# Designing a minibinder for a Methanothrix phosphoesterase

The target is a phosphoesterase from Methanothrix.

Target sequence: MKILLISDTHLDRISEELLKTLSGYDMILHAGDLVSMEVYTDLKTLGETHAVAGNSDHPDVRRSLPERLKLDIEGLRVGIIHRPSHSPDSPGISLMAREMDVDLLVFGHFHKPVFERDGSRMMVCPGSPTCPRLSPPSVAELLVEGGRASIRIVPVGRPMCGYLRFAETLYLNGSSGQC

Starting binder sequence: SEEMERRIAAYFNEMQHVLLPGGSVTYIPEKLSIIVELEDADGNIRSLTLENEEEIRKFLSQR

Modelled complex:
Amino acid sequence: MKILLISDTHLDRISEELLKTLSGYDMILHAGDLVSMEVYTDLKTLGETHAVAGNSDHPDVRRSLPERLKLDIEGLRVGIIHRPSHSPDSPGISLMAREMDVDLLVFGHFHKPVFERDGSRMMVCPGSPTCPRLSPPSVAELLVEGGRASIRIVPVGRPMCGYLRFAETLYLNGSSGQC
Amino acid sequence: SEEMERRIAAYFNEMQHVLLPGGSVTYIPEKLSIIVELEDADGNIRSLTLENEEEIRKFLSQR
């Protein structure tokens, strides 16, 4: 099973161009800060979508989506939460993964890729495809086969033109003021 | 070993910050391996599998 991990989109809607780049997954997990229900609806057009509410989400999103989720994906226990800790400190993230009793914790909030491992337990933040902070725009891919997981961090946009696309993304998002 | 697992995971976390946006990095925990995919000047994707700490360190030293 091939799963898209995405977070901190900070959009009112996902453009058709971005939706195309997010297609081809069996499931989509969104770790919060969408920030509109239209983003959730846009992602559902691509496939099965599970999302949590983040701290910057509009009130209707916070009423409609849970603060945390726990899924079983082919025997892998997967938790989703937007803000696992007040800081990016590894002990706080690992503690949340243990509290939720998951093999993998998917989280957001930091707008950059983060990966930690504590024994057999993994914790991943995919970054942001549209509102990165001190990082190029990104998502993550989770591949689950035979109860085993692999994680790939994926840049959004063309690798050779990544800086130009990154700068263009900041310009457009900066004019909206949503990051 | 848990210590080796921790070191490989730390390399994976660090490599994301070094290689983005120019490439992608895959972690395969059962094999303690990292796959790096880079686009060359011609637009071709080159894939490299790093299967141990020595290969990872060698790759990073060539930057």

All structures and effects on binding described here come from computer prediction, with nothing measured at the bench.

## The first helix and the strand that follows

Q: What happens with Phe12→Trp/Glu39→Met, in the binder's first helix and second strand?

A: The predicted effect is negative, so the starting design remains the parent sequence. Binder Phe12 rests against target Phe115 and Ile151, while binder Glu39 only grazes target Pro159 and Met160. The variant cannot be placed reliably. Tryptophan may be too bulky for that hydrophobic patch, but either mutation could be responsible.

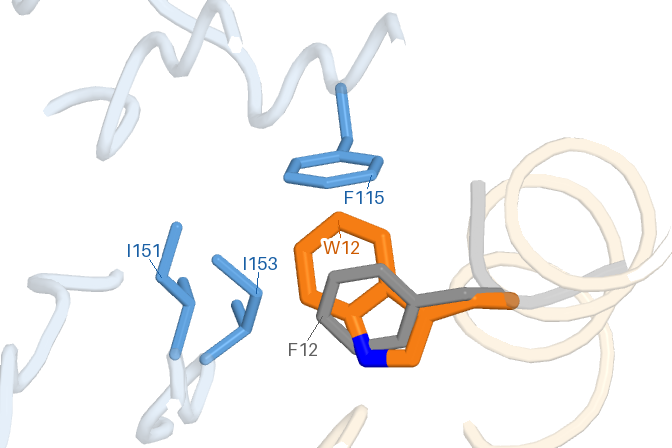
Phe12→Trp overlaid on the earlier pose, with the old side chain gray, the new one orange, and target Phe115, Ile151 and Ile153 blue. Dashes in these pictures mark polar contacts in a single prediction; a bond that most other predictions lack is treated as absent in the text.

Q: How does Ser24→Thr/Ile34→Leu fare, with a mutation in each binder strand?

A: It is predicted to boost binding and becomes the parent sequence. Binder Ser24 hydrogen-bonds to target Arg152; threonine gives up that bond but touches both Arg152 and target Pro155, plausibly helped by its extra methyl group. Binder residue 34 makes no steady contact in either form. Elsewhere, binder Glu30 gains a salt bridge to target Arg148, while hydrogen bonds to the backbone of target Pro113 and Ile153 disappear. Neither mutation can be credited alone.

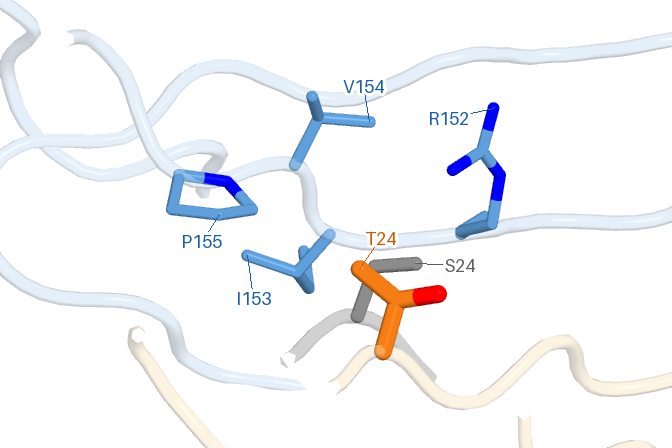
Ser24→Thr beside target Arg152, Ile153, Val154 and Pro155.

Q: What does Leu20→Phe do near the end of the binder's first helix?

A: It brings a large predicted loss and is dropped. Leucine nestles against target Pro136, Ile153 and Pro155, whereas the variant has no dependable bound position. In this pose, the site may lack room for a rigid aromatic ring.

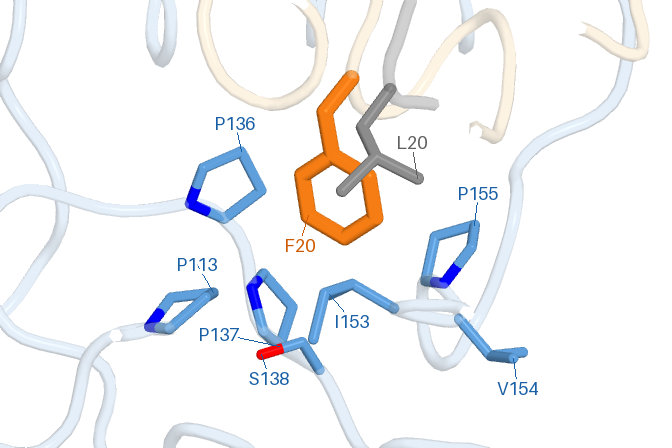
Leu20→Phe among target residues including Pro136, Ile153 and Pro155.

Q: And Pro21→Asn, one binder residue along?

A: This is computed to be favorable and is carried forward. Proline contacts target Pro136 and Pro159, while asparagine only brushes Pro159. The nearby packing rearranges: binder Phe12 and Leu19 replace Gln16 and Leu20 against target Ile153, and Leu19 also reaches target Pro136. Removing proline's backbone constraint may let the helix settle differently, making the benefit indirect.

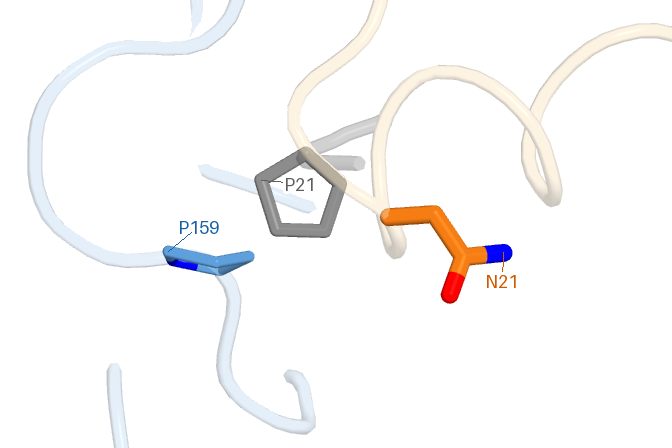
Pro21→Asn near target Pro159, with the old binder overlaid on the new pose.

## The first strand and its surroundings

Q: What follows from Tyr27→Phe/Glu53→Asp, in the binder's first strand and second helix?

A: The variant is inferior by the score, and the parent sequence stands. Binder Tyr27 lies against target Phe115, Arg117 and Met122, hydrogen-bonds to Arg117, and pairs its backbone with target Ile151. The variant adopts a different pose, in which phenylalanine meets target Leu76, Leu104 and Met122 and pairs with Ala149. Binder residue 53 has no steady contact either way. The tyrosine hydroxyl may help hold this parent's pose, though the trial does not isolate it.

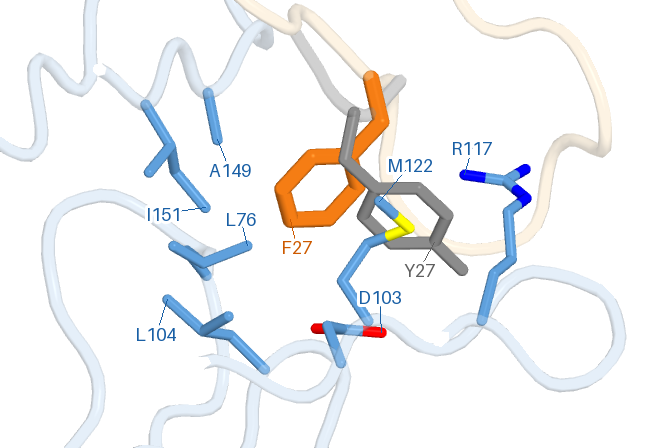
Tyr27→Phe with the old binder overlaid on the new pose, near target residues including Leu76, Leu104, Arg117 and Met122.

Q: What about Ala9→Glu/Pro29→Gln, in the binder's first helix and at the end of its first strand?

A: The result is a predicted gain, and both mutations are kept. Binder Pro29 simply leans on target Met122 and Ala149. Glutamine keeps the Met122 contact, hydrogen-bonds to target Arg117 and the backbone of Ser120, and pairs backbone to backbone with Ala149. Unlike proline, it offers a backbone NH and a polar side chain, which plausibly suit this strand edge.

Binder residue 9 loses its contact with target Phe115, and the pose shifts. Binder Leu34 replaces Phe12 against Phe115, while target Arg117 loses its salt bridge to binder Glu5 and bonds to the backbone of binder Ser33.

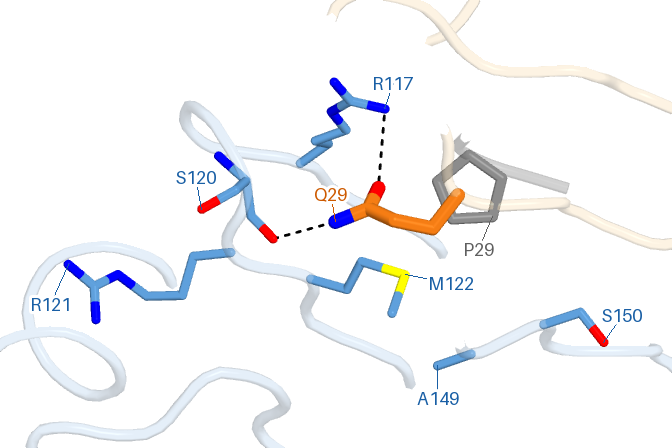
Pro29→Gln with target residues including Arg117, Ser120, Met122 and Ala149.

Q: How does the binder respond to Thr26→Tyr/Gln29→Asn, both in its first strand?

A: The pair is predicted to diminish binding sharply and is discarded. In the parent sequence, Thr26 sits against target Arg152 and Gln29 makes its hydrogen bonds; the variant's placement is uncertain. Asparagine may be too short to reach the same partners, although the bulky tyrosine could also contribute.

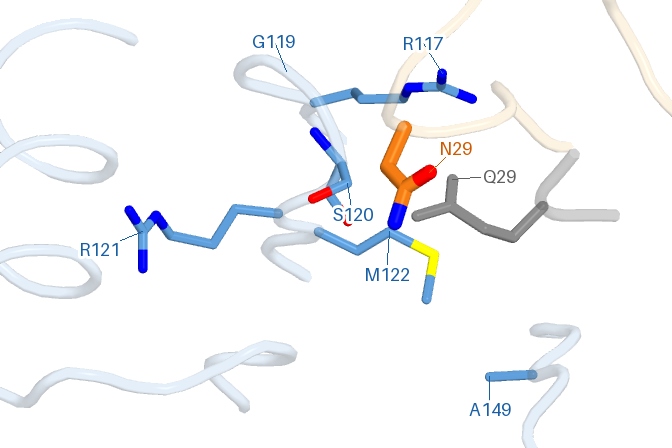
Gln29→Asn overlaid on the earlier pose, near target Arg117, Ser120, Met122 and Ala149.

Q: What comes of Leu20→Phe/Gln29→Pro, in the binder's first helix and first strand?

A: The predicted effect is strongly negative, leaving the parent sequence unchanged. Binder Leu20 now touches target Pro136 and bonds through its backbone to target Arg165. No trustworthy complex emerges for the variant. Proline cannot reproduce the hydrogen bonding of Gln29, a plausible cause, but this trial cannot separate the mutations.

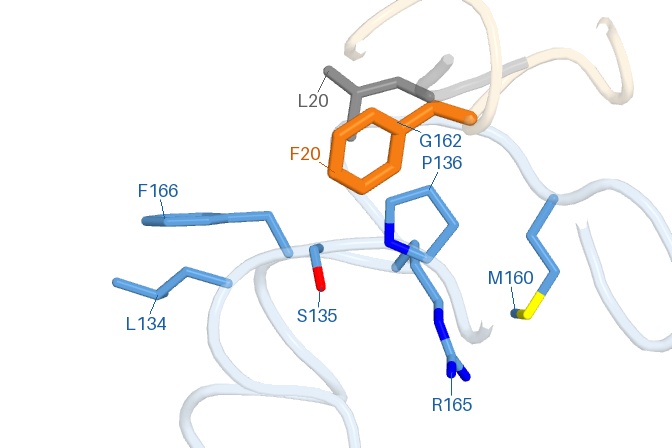
Leu20→Phe with target residues including Ser135, Pro136, Gly162 and Arg165.

## The helix ends and the second strand

Q: What is the effect of Leu19→Glu/Asn21→Tyr/Val25→Ile/Leu60→Asp, spanning both binder helices and the first strand?

A: The set is computed to be highly unfavorable and is not kept. Binder Leu19 and Val25 cover target Ile153, with Val25 also pairing to its backbone. Binder Leu60 meets target Phe115 and Glu116, and binder Asn21 skims target Gly162. The variant cannot be positioned with confidence. Putting charges in place of two packing leucines is probably costly, though the other mutations may matter too.

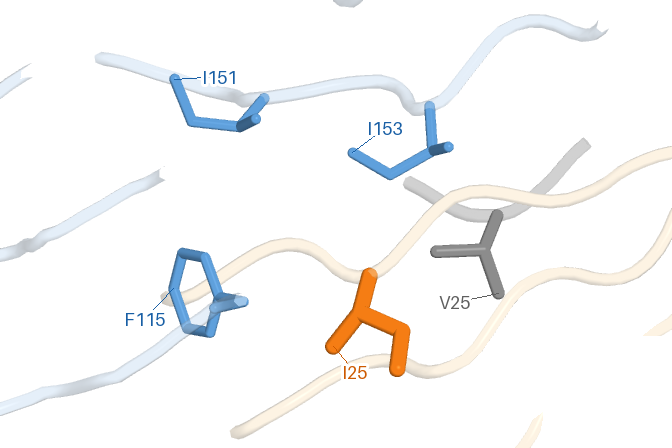
Val25→Ile overlaid on the earlier pose, beside target Phe115, Ile151 and Ile153.

Q: Where does Leu38→Ile, in the binder's second strand, leave the design?

A: The predicted effect is about neutral, and the parent sequence keeps leucine. Neither side chain makes lasting contact with the target, which fits a conservative swap having little effect.

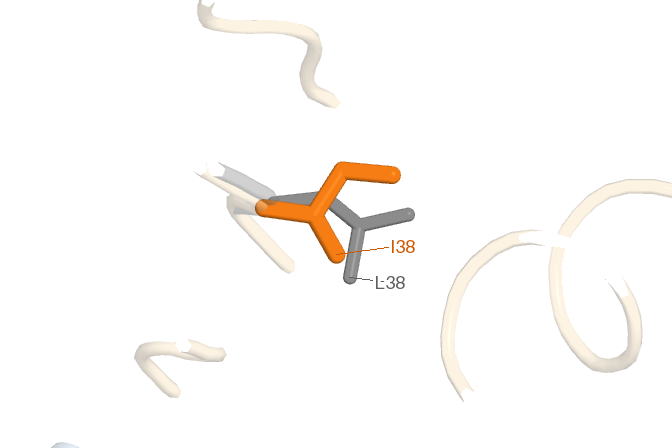
Leu38→Ile, with no target residue close enough to draw.

Q: What happens with Asn21→His/Arg63→Val, at the end of the binder's first helix and at its C terminus?

A: A large predicted loss follows, so neither is retained. Binder Asn21 has only a glancing contact with target Gly162, but binder Arg63 forms a salt bridge with target Glu116. The variant finds no reliable seat. Valine cannot keep that charge pair, which may explain the loss, although histidine could share the blame.

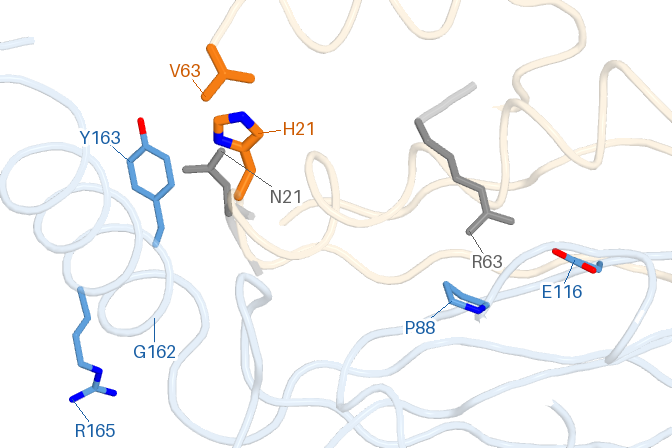
Asn21→His/Arg63→Val with target Pro88, Glu116, Gly162, Tyr163 and Arg165.

## Around target Pro136, Arg117 and Ile153

Q: How does Arg7→Glu/Leu20→Phe/Thr24→Ser/Tyr27→Phe fare, across the binder's first helix and first strand?

A: It is superior by the score and becomes the parent sequence. Binder Phe20 keeps leucine's contact with target Pro136 and adds Ser135 and Gly162, though the backbone bond to target Arg165 goes. Binder Ser24 regains its hydrogen bond to target Arg152. Binder Phe27, like the tyrosine it replaces, touches target Phe115 and pairs with Ile151. Binder residue 7 has no steady contact before or after.

No single mutation earns the credit, but context seems to matter. Since the pose shifted, Tyr27 no longer bonds to target Arg117, so its hydroxyl may be dispensable. Phe20 also has different neighbors from the leucine in its first trial and, unlike in either earlier attempt, is accompanied by Gln29.

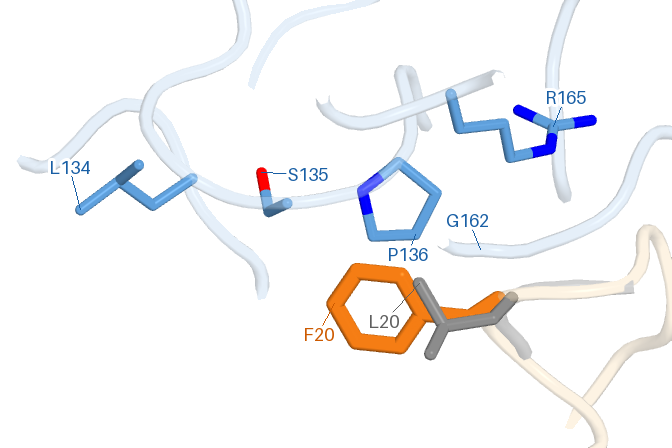
Leu20→Phe with target Leu134, Ser135, Pro136, Gly162 and Arg165.

Q: What does Glu39→Tyr/Ile56→Gln do in the binder's second strand and second helix?

A: It is predicted to diminish binding and is set aside. Binder residue 39 loses a faint contact with target Arg152. Binder Ile56 presses against target Arg117, whereas glutamine hydrogen-bonds to it. The new bond may not repay the lost nonpolar packing and the cost of shedding water, but the contacts do not settle the cause.

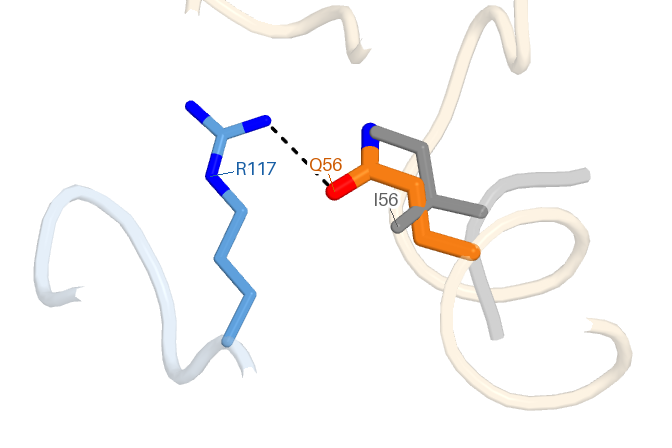
Ile56→Gln beside target Arg117.

Q: What about Gln29→Pro alone, in the binder's first strand?

A: This is computed to be strongly unfavorable, so glutamine stays. Gln29 links to target Arg117, Ser120, Met122 and Ala149, and with proline the complex is no longer reliably modelled. This trial isolates the position. Proline is accommodated in the starting pose, but the shifted pose appears to depend on glutamine's hydrogen bonds.

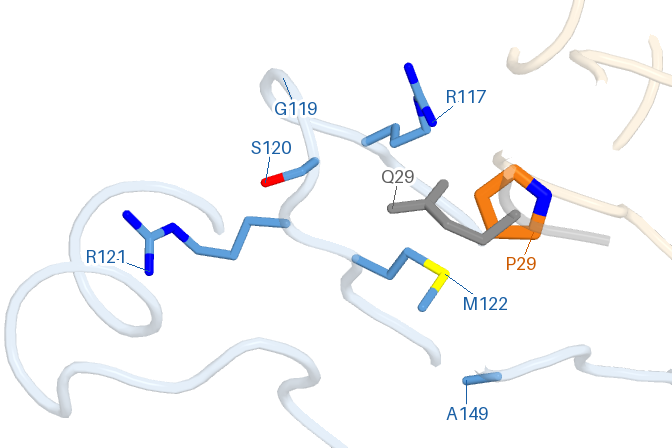
Gln29→Pro with target residues including Arg117, Ser120, Met122 and Ala149.

Q: What results from Thr26→Asn/Gln29→Trp/Ser33→Asp/Leu60→Tyr, in the binder's first strand, the following loop and the second helix?

A: The variant is far inferior by the score and is dropped. Binder Thr26 contacts target Arg152, while binder Gln29, Ser33 and Leu60 all engage target Arg117. The mutated binder has no convincing placement. Larger rings may crowd the area around Arg117, and tryptophan lacks glutamine's amide, but the individual effects are unresolved.

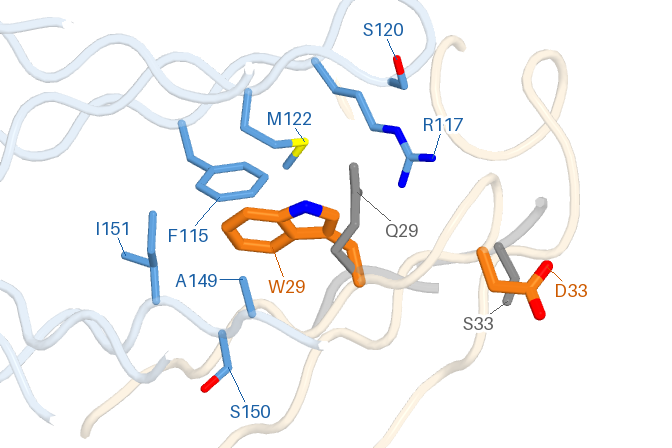
Gln29→Trp/Ser33→Asp with target residues including Phe115, Arg117, Ser120 and Met122.

Q: How does Leu19→Val fare in the binder's first helix?

A: The predicted loss is large, and leucine is retained. Binder Leu19 rests on target Ile153, and with valine the binder's position becomes uncertain. Valine is shorter and, being branched next to the backbone, less suited to a helix, so both reach and helix stability may suffer.

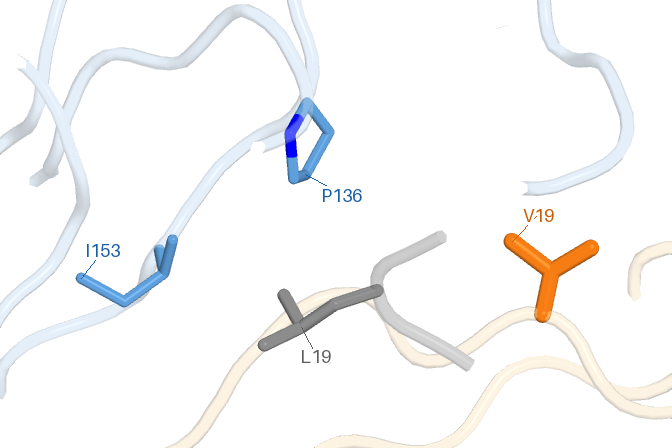
Leu19→Val overlaid on the earlier pose, near target Pro136 and Ile153.

## The whole interface

The best design comes from the Arg7→Glu/Leu20→Phe/Thr24→Ser/Tyr27→Phe trial. It has a confidently modelled interface and a large predicted gain over the start, from which it differs by Arg7→Glu/Ala9→Glu/Leu20→Phe/Pro21→Asn/Tyr27→Phe/Pro29→Gln/Ile34→Leu.

Final binder sequence: SEEMEREIEAYFNEMQHVLFNGGSVTFIQEKLSLIVELEDADGNIRSLTLENEEEIRKFLSQR

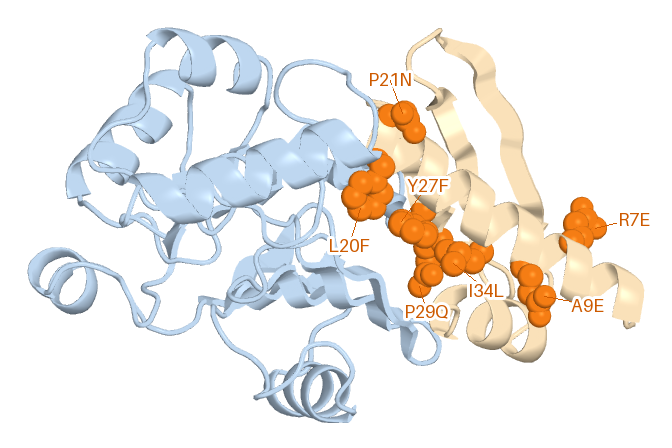
The final complex, with the target pale blue, the binder pale orange, and side chains that differ from the start as orange spheres.

The predictions favor a binder strand that pairs along the target's strand, with binder Val25, Phe27 and Gln29 bonded to the backbone of target Ile153, Ile151 and Ala149. The clearest side-chain preferences are glutamine at binder position 29, for hydrogen bonding near target Arg117 and Ser120, and leucine at 19, for hydrophobic reach to target Ile153. Asparagine is also preferred over proline at binder position 21.

With less direct support, the predictions favor nonpolar side chains at binder positions 27, 34, 56 and 60, covering target Phe115 and Arg117. Small polar residues at binder positions 24 and 26 suit target Arg152, and binder Glu30 and Glu53 complement target Arg148 and Arg117. An aromatic ring at binder position 20 fits near target Pro136, but of the backgrounds tried, only the final one accommodates it.

In this pose, the predictions argue against proline at binder position 29 and valine at 19. More tentatively, they disfavor other replacements for Gln29, and charged or polar substitutes for the binder's hydrophobic residues at 19, 56 and 60.